User: The target is a putative addiction module antidote protein from unclassified Betaproteobacteria, possibly just one domain of it: MKRERKAVPAAVPHEDWLLEQLTDAEFAAEYLNAALVEGDQAAFMLALRDVARARGGMTAVARRTGMNRVALTRALSESGNPELRSLTKILDASGVRLQFVAQCARRGGGRAAKTSARRGA

The starting nanobody is: QVQLVESGGGLVQAGGSLRLSCAASGFTPKLNIRAWYRQAPGKEREWVAAIISGTGATRYADSVKGRFTISRDNAKNTVYLQMNSLKPEDTAVYYCNVIAYGSDGTRTSYWGQGTQVTVSA

Folding the sequences together gives this model.
């Protein structure tokens, strides 16, 4: 029997490829950071679900956080708004930790820590 | 709806270089992942490289590490694949892919029509 579906066949959902990449903790953190920078909560919640699924699965995350499956599913829904305590537990269970960086004058529209040219903020 | 236009394919001798471009037009959500795939005759389409829009984090298939570089120009909504030290086995149709994240928490995958790269011995 031939293996039609490799890790990332072009015509099938890319989800398998994405979940494989998210097993790398550094890439998972970059993925979550990108989603957070968007400021779009639904996209961030999707990214968080992807990371949880890739880095242990929903059952493992529920076990590690002490949340039941229903509560975890609701917390990670597109409209979910988990409390900071819950978010921190979910991230820890997924091998990712929150970190803060200073918010300097806008990098948007321009280049942060760059040459002169057109500087944004 | 995102439209993708690849360019830069062609015929090159082994050891040579090519730079592929993928310009995206239409509505492009801020959070997206750009990727290159390739399909050689008689083979399944395989993933080559990817880059996250917001952070610029990159991933590469083992077969191209150290030879290919994916990069982006967000202002031009364009992704590049710099291909150096080309080998005959790199001969394939190269496809651009975008995974776009909607504000409603959905993911949508878009594909270009492909550009032929031929590497002669």
């Amino acid at each position: 029997m031939k293996r039609e579906r490799k890790a990332v066949p072009a015509a099938v959902p890319h989800e398998d490829w994405l979940l494989e990449q998210l097993t790398d903790a550094e890439f998972a953190a970059e993925y979550l950071n990108a989603a957070l920078v968007e400021g779009d909560q639904a996209a961030f919640m999707l990214a968080l679900r992807d990371v949880a699924r890739a880095r242990g699965g929903m059952t493992a995350v529920a076990r590690r956080t002490g949340m039941n499956r229903v509560a975890l599913t609701r917390a990670l829904s597109e409209s979910g708004n988990p409390e900071l305590r819950s978010l921190t537990k979910i991230l820890d269970a997924s091998g990712v930790r929150l970190q803060f960086v200073a918010q300097c004058a806008r990098r948007g529209g321009g280049r942060a820590a760059k040459t002169s040219a057109r500087r944004g903020a | 709806q995102v439209q993708l236009v690849e360019s830069g394919g062609g015929l090159v001798q082994a050891g040579g270089s090519l730079r592929l471009s993928c310009a995206a037009s239409g509505f492009t959500p801020k959070l997206n992942i750009r990727a290159w795939y390739r399909q050689a005759p008689g083979k399944e389409r395989e993933w080559v490289a990817a880059i996250i829009s917001g952070t610029g984090a990159t991933r590469y298939a083992d077969s191209v590490k150290g030879r290919f570089t994916i990069s982006r120009d967000n202002a031009k909504n364009t992704v590049y694949l710099q291909m150096n030290s080309l080998k005959p086995e790199d001969t394939a149709v190269y496809y651009c892919n975008v995974i776009a994240y909607g504000s409603d928490g959905t993911r949508t995958s878009y594909w270009g029509q492909g550009t032929q790269v031929t590497v002669s011995a």

Where do they meet?

Reply: Mostly along the target's helices, where nonpolar Trp17, Phe27, Tyr31, Ala34, Ala35 and Leu46 lie among acidic Glu30, Glu38 and Asp50. Its loops contribute His14 and Asp24. Numbering is sequential along each chain, without an antibody scheme. The structures are models, so every effect on binding is a prediction rather than a measurement.

User: Each round mutates the incumbent, the best nanobody so far. What does K30Y/L31Y do in CDR1?

Reply: Predicted binding is weaker, so the starting design stays. Both original residues lie against the target's Glu38. The new Tyr30 only grazes it, while the binder's Tyr31 keeps target Ala35 and reaches Ala43 but loses Ala34 and Glu38, backbone hydrogen bond included. Either mutation could be responsible.

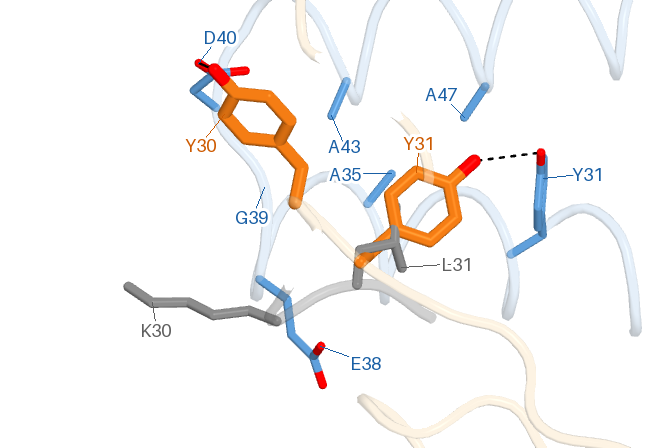
K30Y/L31Y near target Ala35, Glu38 and Ala43, with old side chains gray, new ones orange and target residues blue. In every panel, a dashed line is a polar contact in that particular model; only those that persist from model to model count as bonds in the text.

User: What about I52A/G105F/T106Q?

Reply: The calculation strongly disfavors it, and no reliable pose emerges. In the incumbent, CDR2's Ile52 covers the target's Phe27, Glu30 and Tyr31, while the two CDR3 residues are peripheral. Shrinking Ile52 may remove a hydrophobic support, but nothing isolates that.

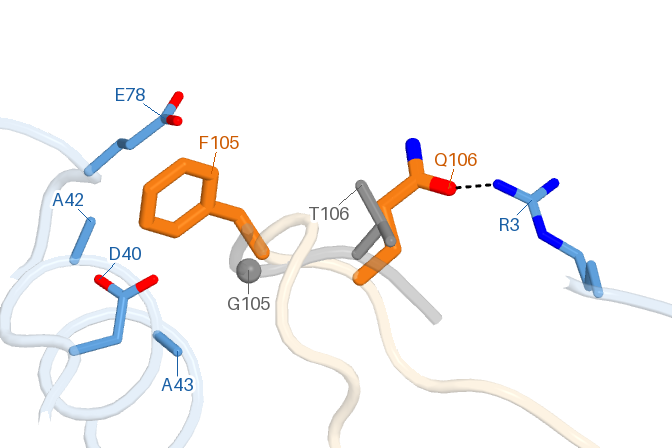
G105F and T106Q with target Asp40, Ala42, Ala43 and Glu78.

User: And I52W/I99T/R107Y?

Reply: It is predicted to diminish binding sharply, again without a trustworthy pose. Ile52 becomes much bulkier, Ile99 turns polar beside the target's His14, and Arg107 gives up the charge that pairs with target Asp50. Any of these could matter.

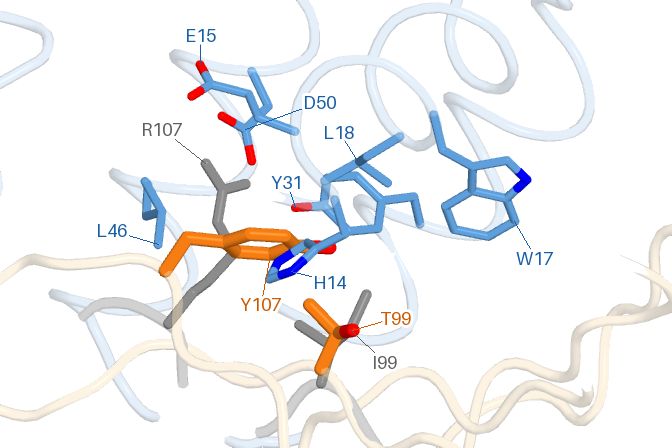
R107Y and I99T, laid onto the earlier design's pose, near target His14, Leu46 and Asp50.

User: How does L31F fare?

Reply: The modelled interaction gets stronger, making this the incumbent. Phenylalanine keeps leucine's contacts with the target's Ala34, Ala35 and Glu38 and adds its Tyr31, suggesting that the larger ring fills this patch better. The position's backbone hydrogen bond to Glu38 goes, but the binder's Ser53 and Gly54 now bond to that glutamate.

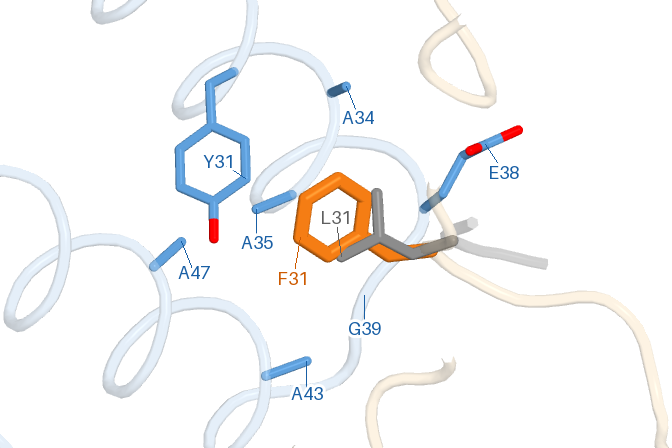
L31F among target Tyr31, Ala34, Ala35 and Glu38.

User: What happens with F31L/S109D?

Reply: The pair is expected to hurt, so Phe31 stays. Leucine retains only the target's Ala34 and Ala35, and CDR2's hydrogen bonds to Glu38 vanish. Asp109 meets target His14 as serine does, so undoing the phenylalanine is the likelier cause.

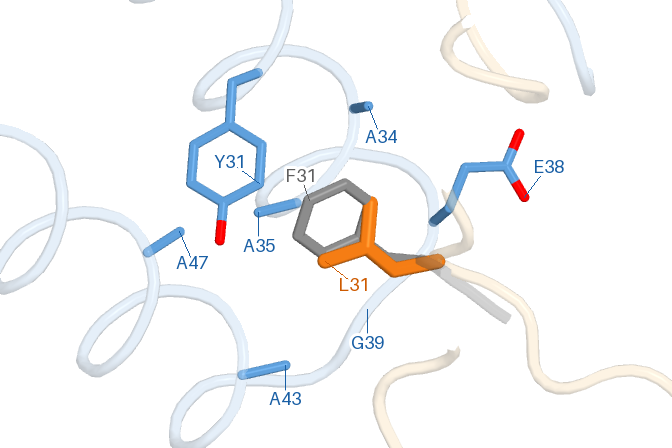
F31L beside target Tyr31, Ala34, Ala35 and Glu38.

User: And K30G?

Reply: Predicted binding is about the same, and the incumbent stands. Lys30 forms a salt bridge with the target's Asp40, whereas glycine just brushes Glu38. The bridge seems dispensable, although the pose shifts and the binder's Trp47 gains target Gln21, which may compensate.

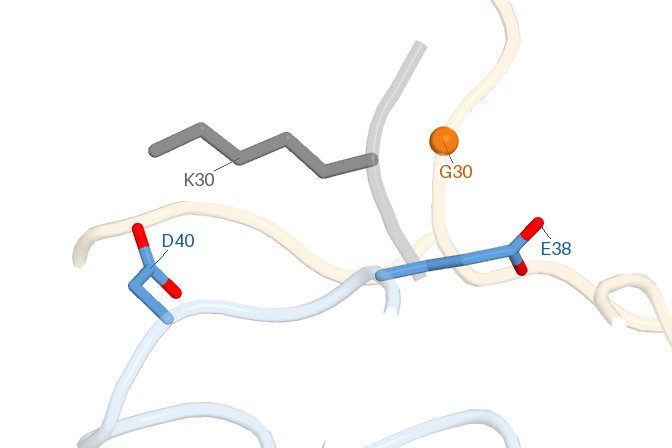
K30G with target Glu38 and Asp40.

User: What does Y101L do in CDR3?

Reply: It is disfavored by the calculation and is dropped. Tyr101 lies against the target's Tyr31 and Leu46 and hydrogen-bonds to the former. Leucine touches Ala43 and Leu46 but loses Tyr31 altogether. CDR2's bonds to Glu38 also disappear, so the cost may extend beyond this position.

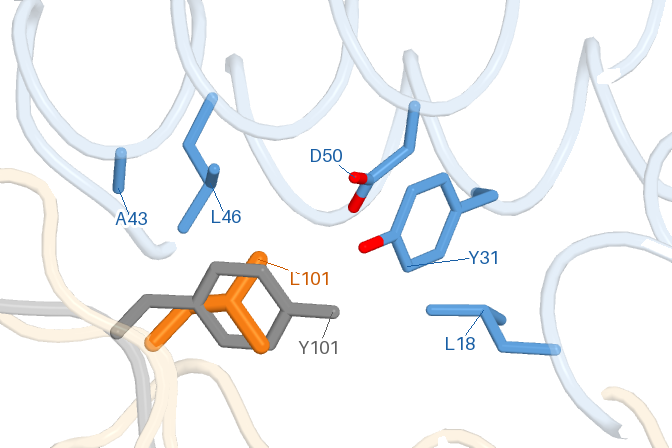
Y101L near target Tyr31, Ala43 and Leu46.

User: How about K30G/G54N?

Reply: This is predicted to boost binding and becomes the incumbent. Gly54 offers the target's Glu38 only a backbone hydrogen bond, whereas asparagine, with its amide side chain, bonds to both Glu38 and the backbone of Ala34. In the shifted pose, the binder's Phe31 also bonds to Glu38 through its backbone, though Ser53 lets go. Since K30G alone is neutral, Asn54 probably supplies the gain.

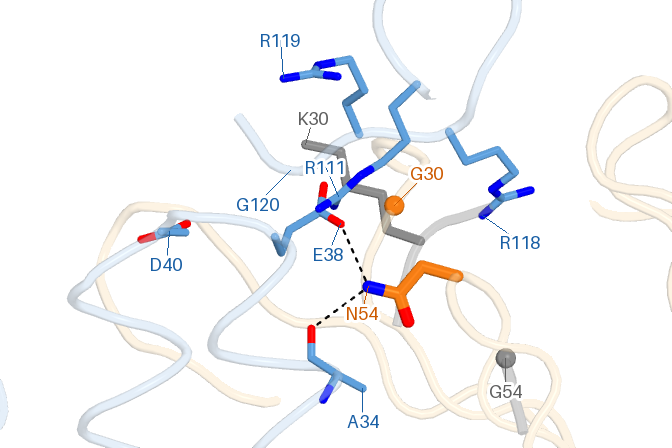
K30G/G54N with target Ala34, Glu38 and Asp40.

User: What of D104S?

Reply: The calculation sees no real difference, so it is not kept. Asp104 has no stable partner and serine only skims the target's Glu78, leaving little to gain or lose.

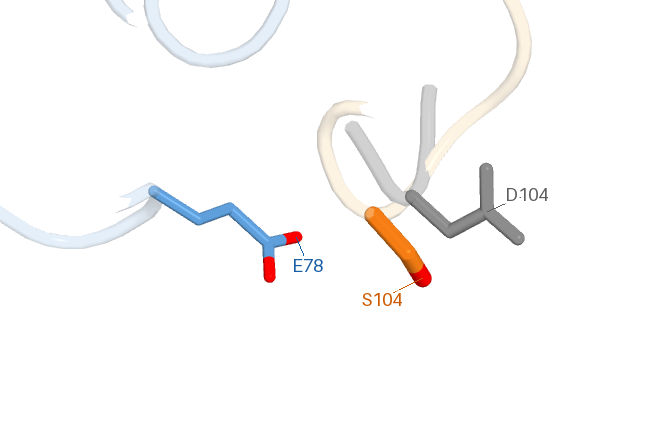
D104S near target Glu78, with the old binder laid onto the new pose.

User: And I99L/A100V/D104S?

Reply: The modelled interaction holds level, and the incumbent remains. Leu99 keeps the target's His14 but loses isoleucine's contact with Trp17, while positions 100 and 104 stay marginal. A new hydrogen bond from framework Tyr37 to His14 may offset the loss.

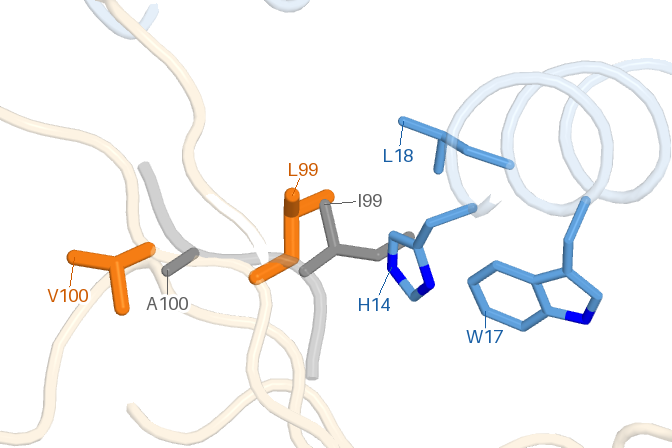
I99L and A100V near target His14, Trp17 and Leu18.

User: What about I99L/T108Y?

Reply: It is expected neither to help nor to hurt, so nothing carries forward. Leu99 trades the target's Trp17 for Leu18, and Tyr108 merely approaches its loop around Val12. As the pose moves, the binder's Tyr101 gains hydrogen bonds to target Ala47 and Asp50 while Phe31 loses Glu38, apparently an even exchange.

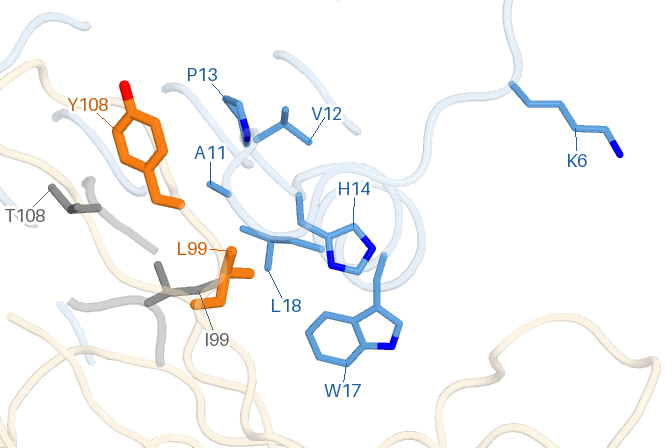
I99L/T108Y with target Val12, His14, Trp17 and Leu18.

User: Does S103R change anything?

Reply: Predicted binding is essentially unchanged, and Ser103 stays. Like serine, arginine makes only glancing contact with the target's Asp40 and Ala42. Despite the opposite charges, no salt bridge forms.

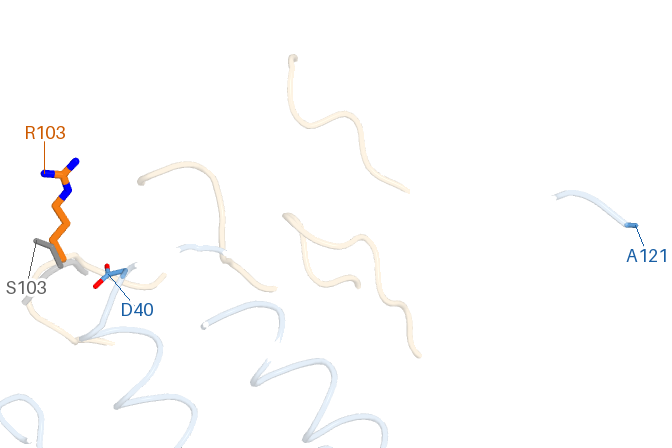
S103R near target Asp40.

User: And G102D?

Reply: The calculation is indifferent, leaving the incumbent in place. Glycine grazes the target's Asp40 and aspartate has no lasting contact, probably keeping its charge clear of that acid.

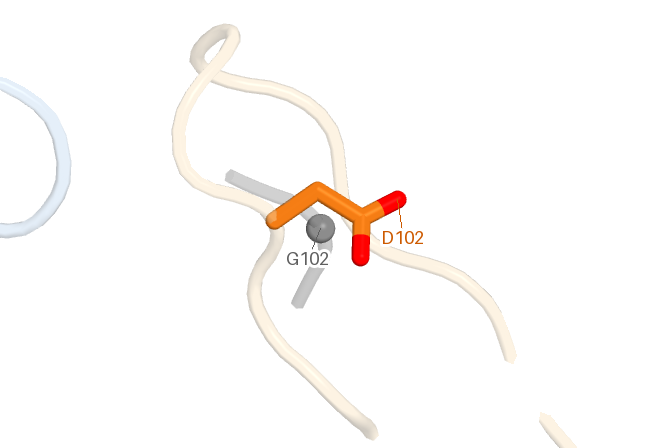
G102D, with no target residue close enough to be drawn.

User: How does R59E/G105N/R107S do?

Reply: The modelled interaction gets much weaker, so the set is discarded. Arg59 hydrogen-bonds to the target's Gln21 and pairs with Asp24; glutamate loses both interactions and puts like charges together. Ser107 abandons arginine's salt bridges to target Glu15 and Asp50. Asn105 gains hydrogen bonds to target Arg49 and Glu78, but the lost charge pairing probably outweighs them.

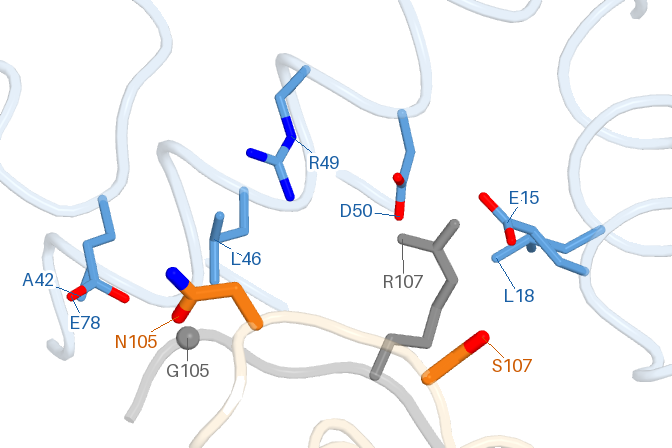
R107S and G105N with target Glu15, Arg49, Asp50 and Glu78.

User: What about Y101L/D104S/G105S?

Reply: The calculation favors it, and it becomes the incumbent. Leu101 loses tyrosine's hydrogen bond and the target's Leu46, but this time stays against its Tyr31. Neither serine makes firm contact. The pose shifts, bringing the binder's Phe31 onto target Ala47 and Arg107 away from the like-charged Arg53, which may contribute. Y101L alone is disfavored in an earlier background and D104S alone is neutral, so no single mutation can be credited.

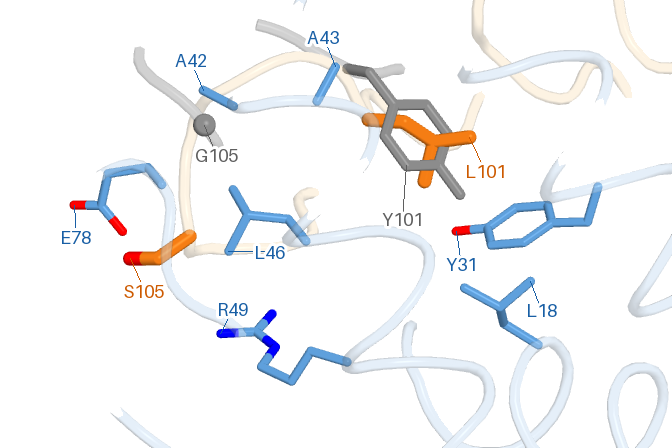
Y101L and G105S near target Tyr31, Ala42, Leu46 and Glu78.

User: And F31I/S103L/S109T?

Reply: Predicted binding is far weaker, and the incumbent holds. Isoleucine keeps the target's Ala34 and Ala35 but loses phenylalanine's reach to Tyr31, Glu38 and Ala47, plus the backbone hydrogen bond. Position 103 remains peripheral and 109 still meets target His14, so the missing ring is the main suspect.

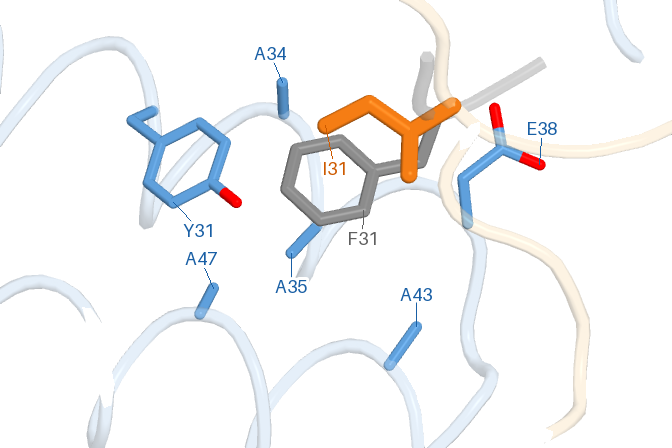
F31I among target Tyr31, Ala34, Ala35, Glu38 and Ala47.

User: What does I33V do in CDR1?

Reply: It is expected to hurt badly, so Ile33 stays. Valine, one carbon smaller, still touches the target's Trp17 and Tyr31, but the pose shifts and the binder's Leu101 loses that tyrosine. Looser hydrophobic packing is plausible, though the contacts do not fully explain so large an effect.

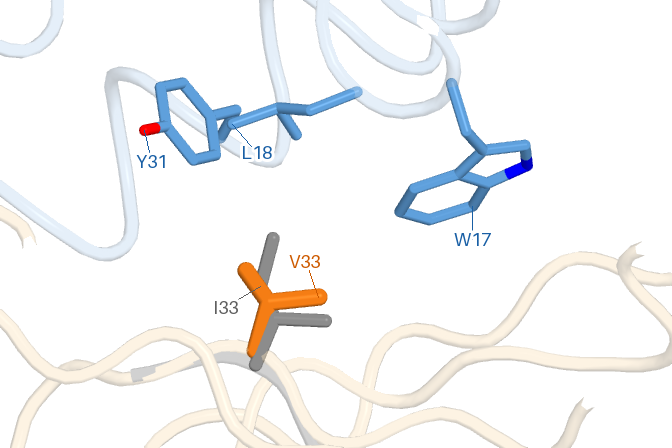
I33V beside target Trp17, Leu18 and Tyr31.

User: Which design is best overall?

Reply: The one carrying K30G/L31F/G54N/Y101L/D104S/G105S, which has a confidently modelled interface and far stronger predicted binding than the start: QVQLVESGGGLVQAGGSLRLSCAASGFTPGFNIRAWYRQAPGKEREWVAAIISNTGATRYADSVKGRFTISRDNAKNTVYLQMNSLKPEDTAVYYCNVIALGSSSTRTSYWGQGTQVTVSA

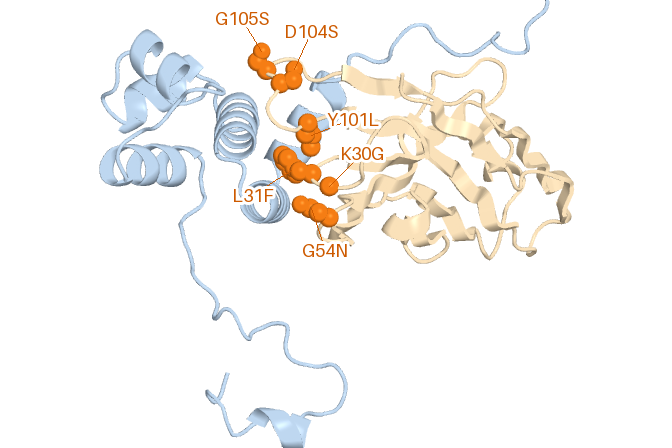
The whole final complex, target pale blue and binder pale orange, with side chains that differ from the start as orange spheres.

User: So what does this target want from a binder?

Reply: The predictions favor closely fitted hydrophobic side chains over its helices. The clearest cases are phenylalanine at binder position 31, spanning the target's Tyr31, Ala34, Ala35 and Ala47, and isoleucine at 33, against its Trp17 and Tyr31. The binder's Trp47, Ile52 and Ile99 extend this surface, and leucine suits 101 only in the right context.

Around that core, they favor partners for the target's acids: Asn54 hydrogen-bonding to Glu38, Arg59 pairing with Asp24 and Arg107 with Asp50. The case for the arginines rests on contacts and combined mutations. Binder positions 30 and 102 to 104 appear more tolerant.

The calculations argue against shrinking binder residue 31 or 33 and, less certainly, against resizing Ile52, removing those arginines or placing an acid opposite the target's Asp24.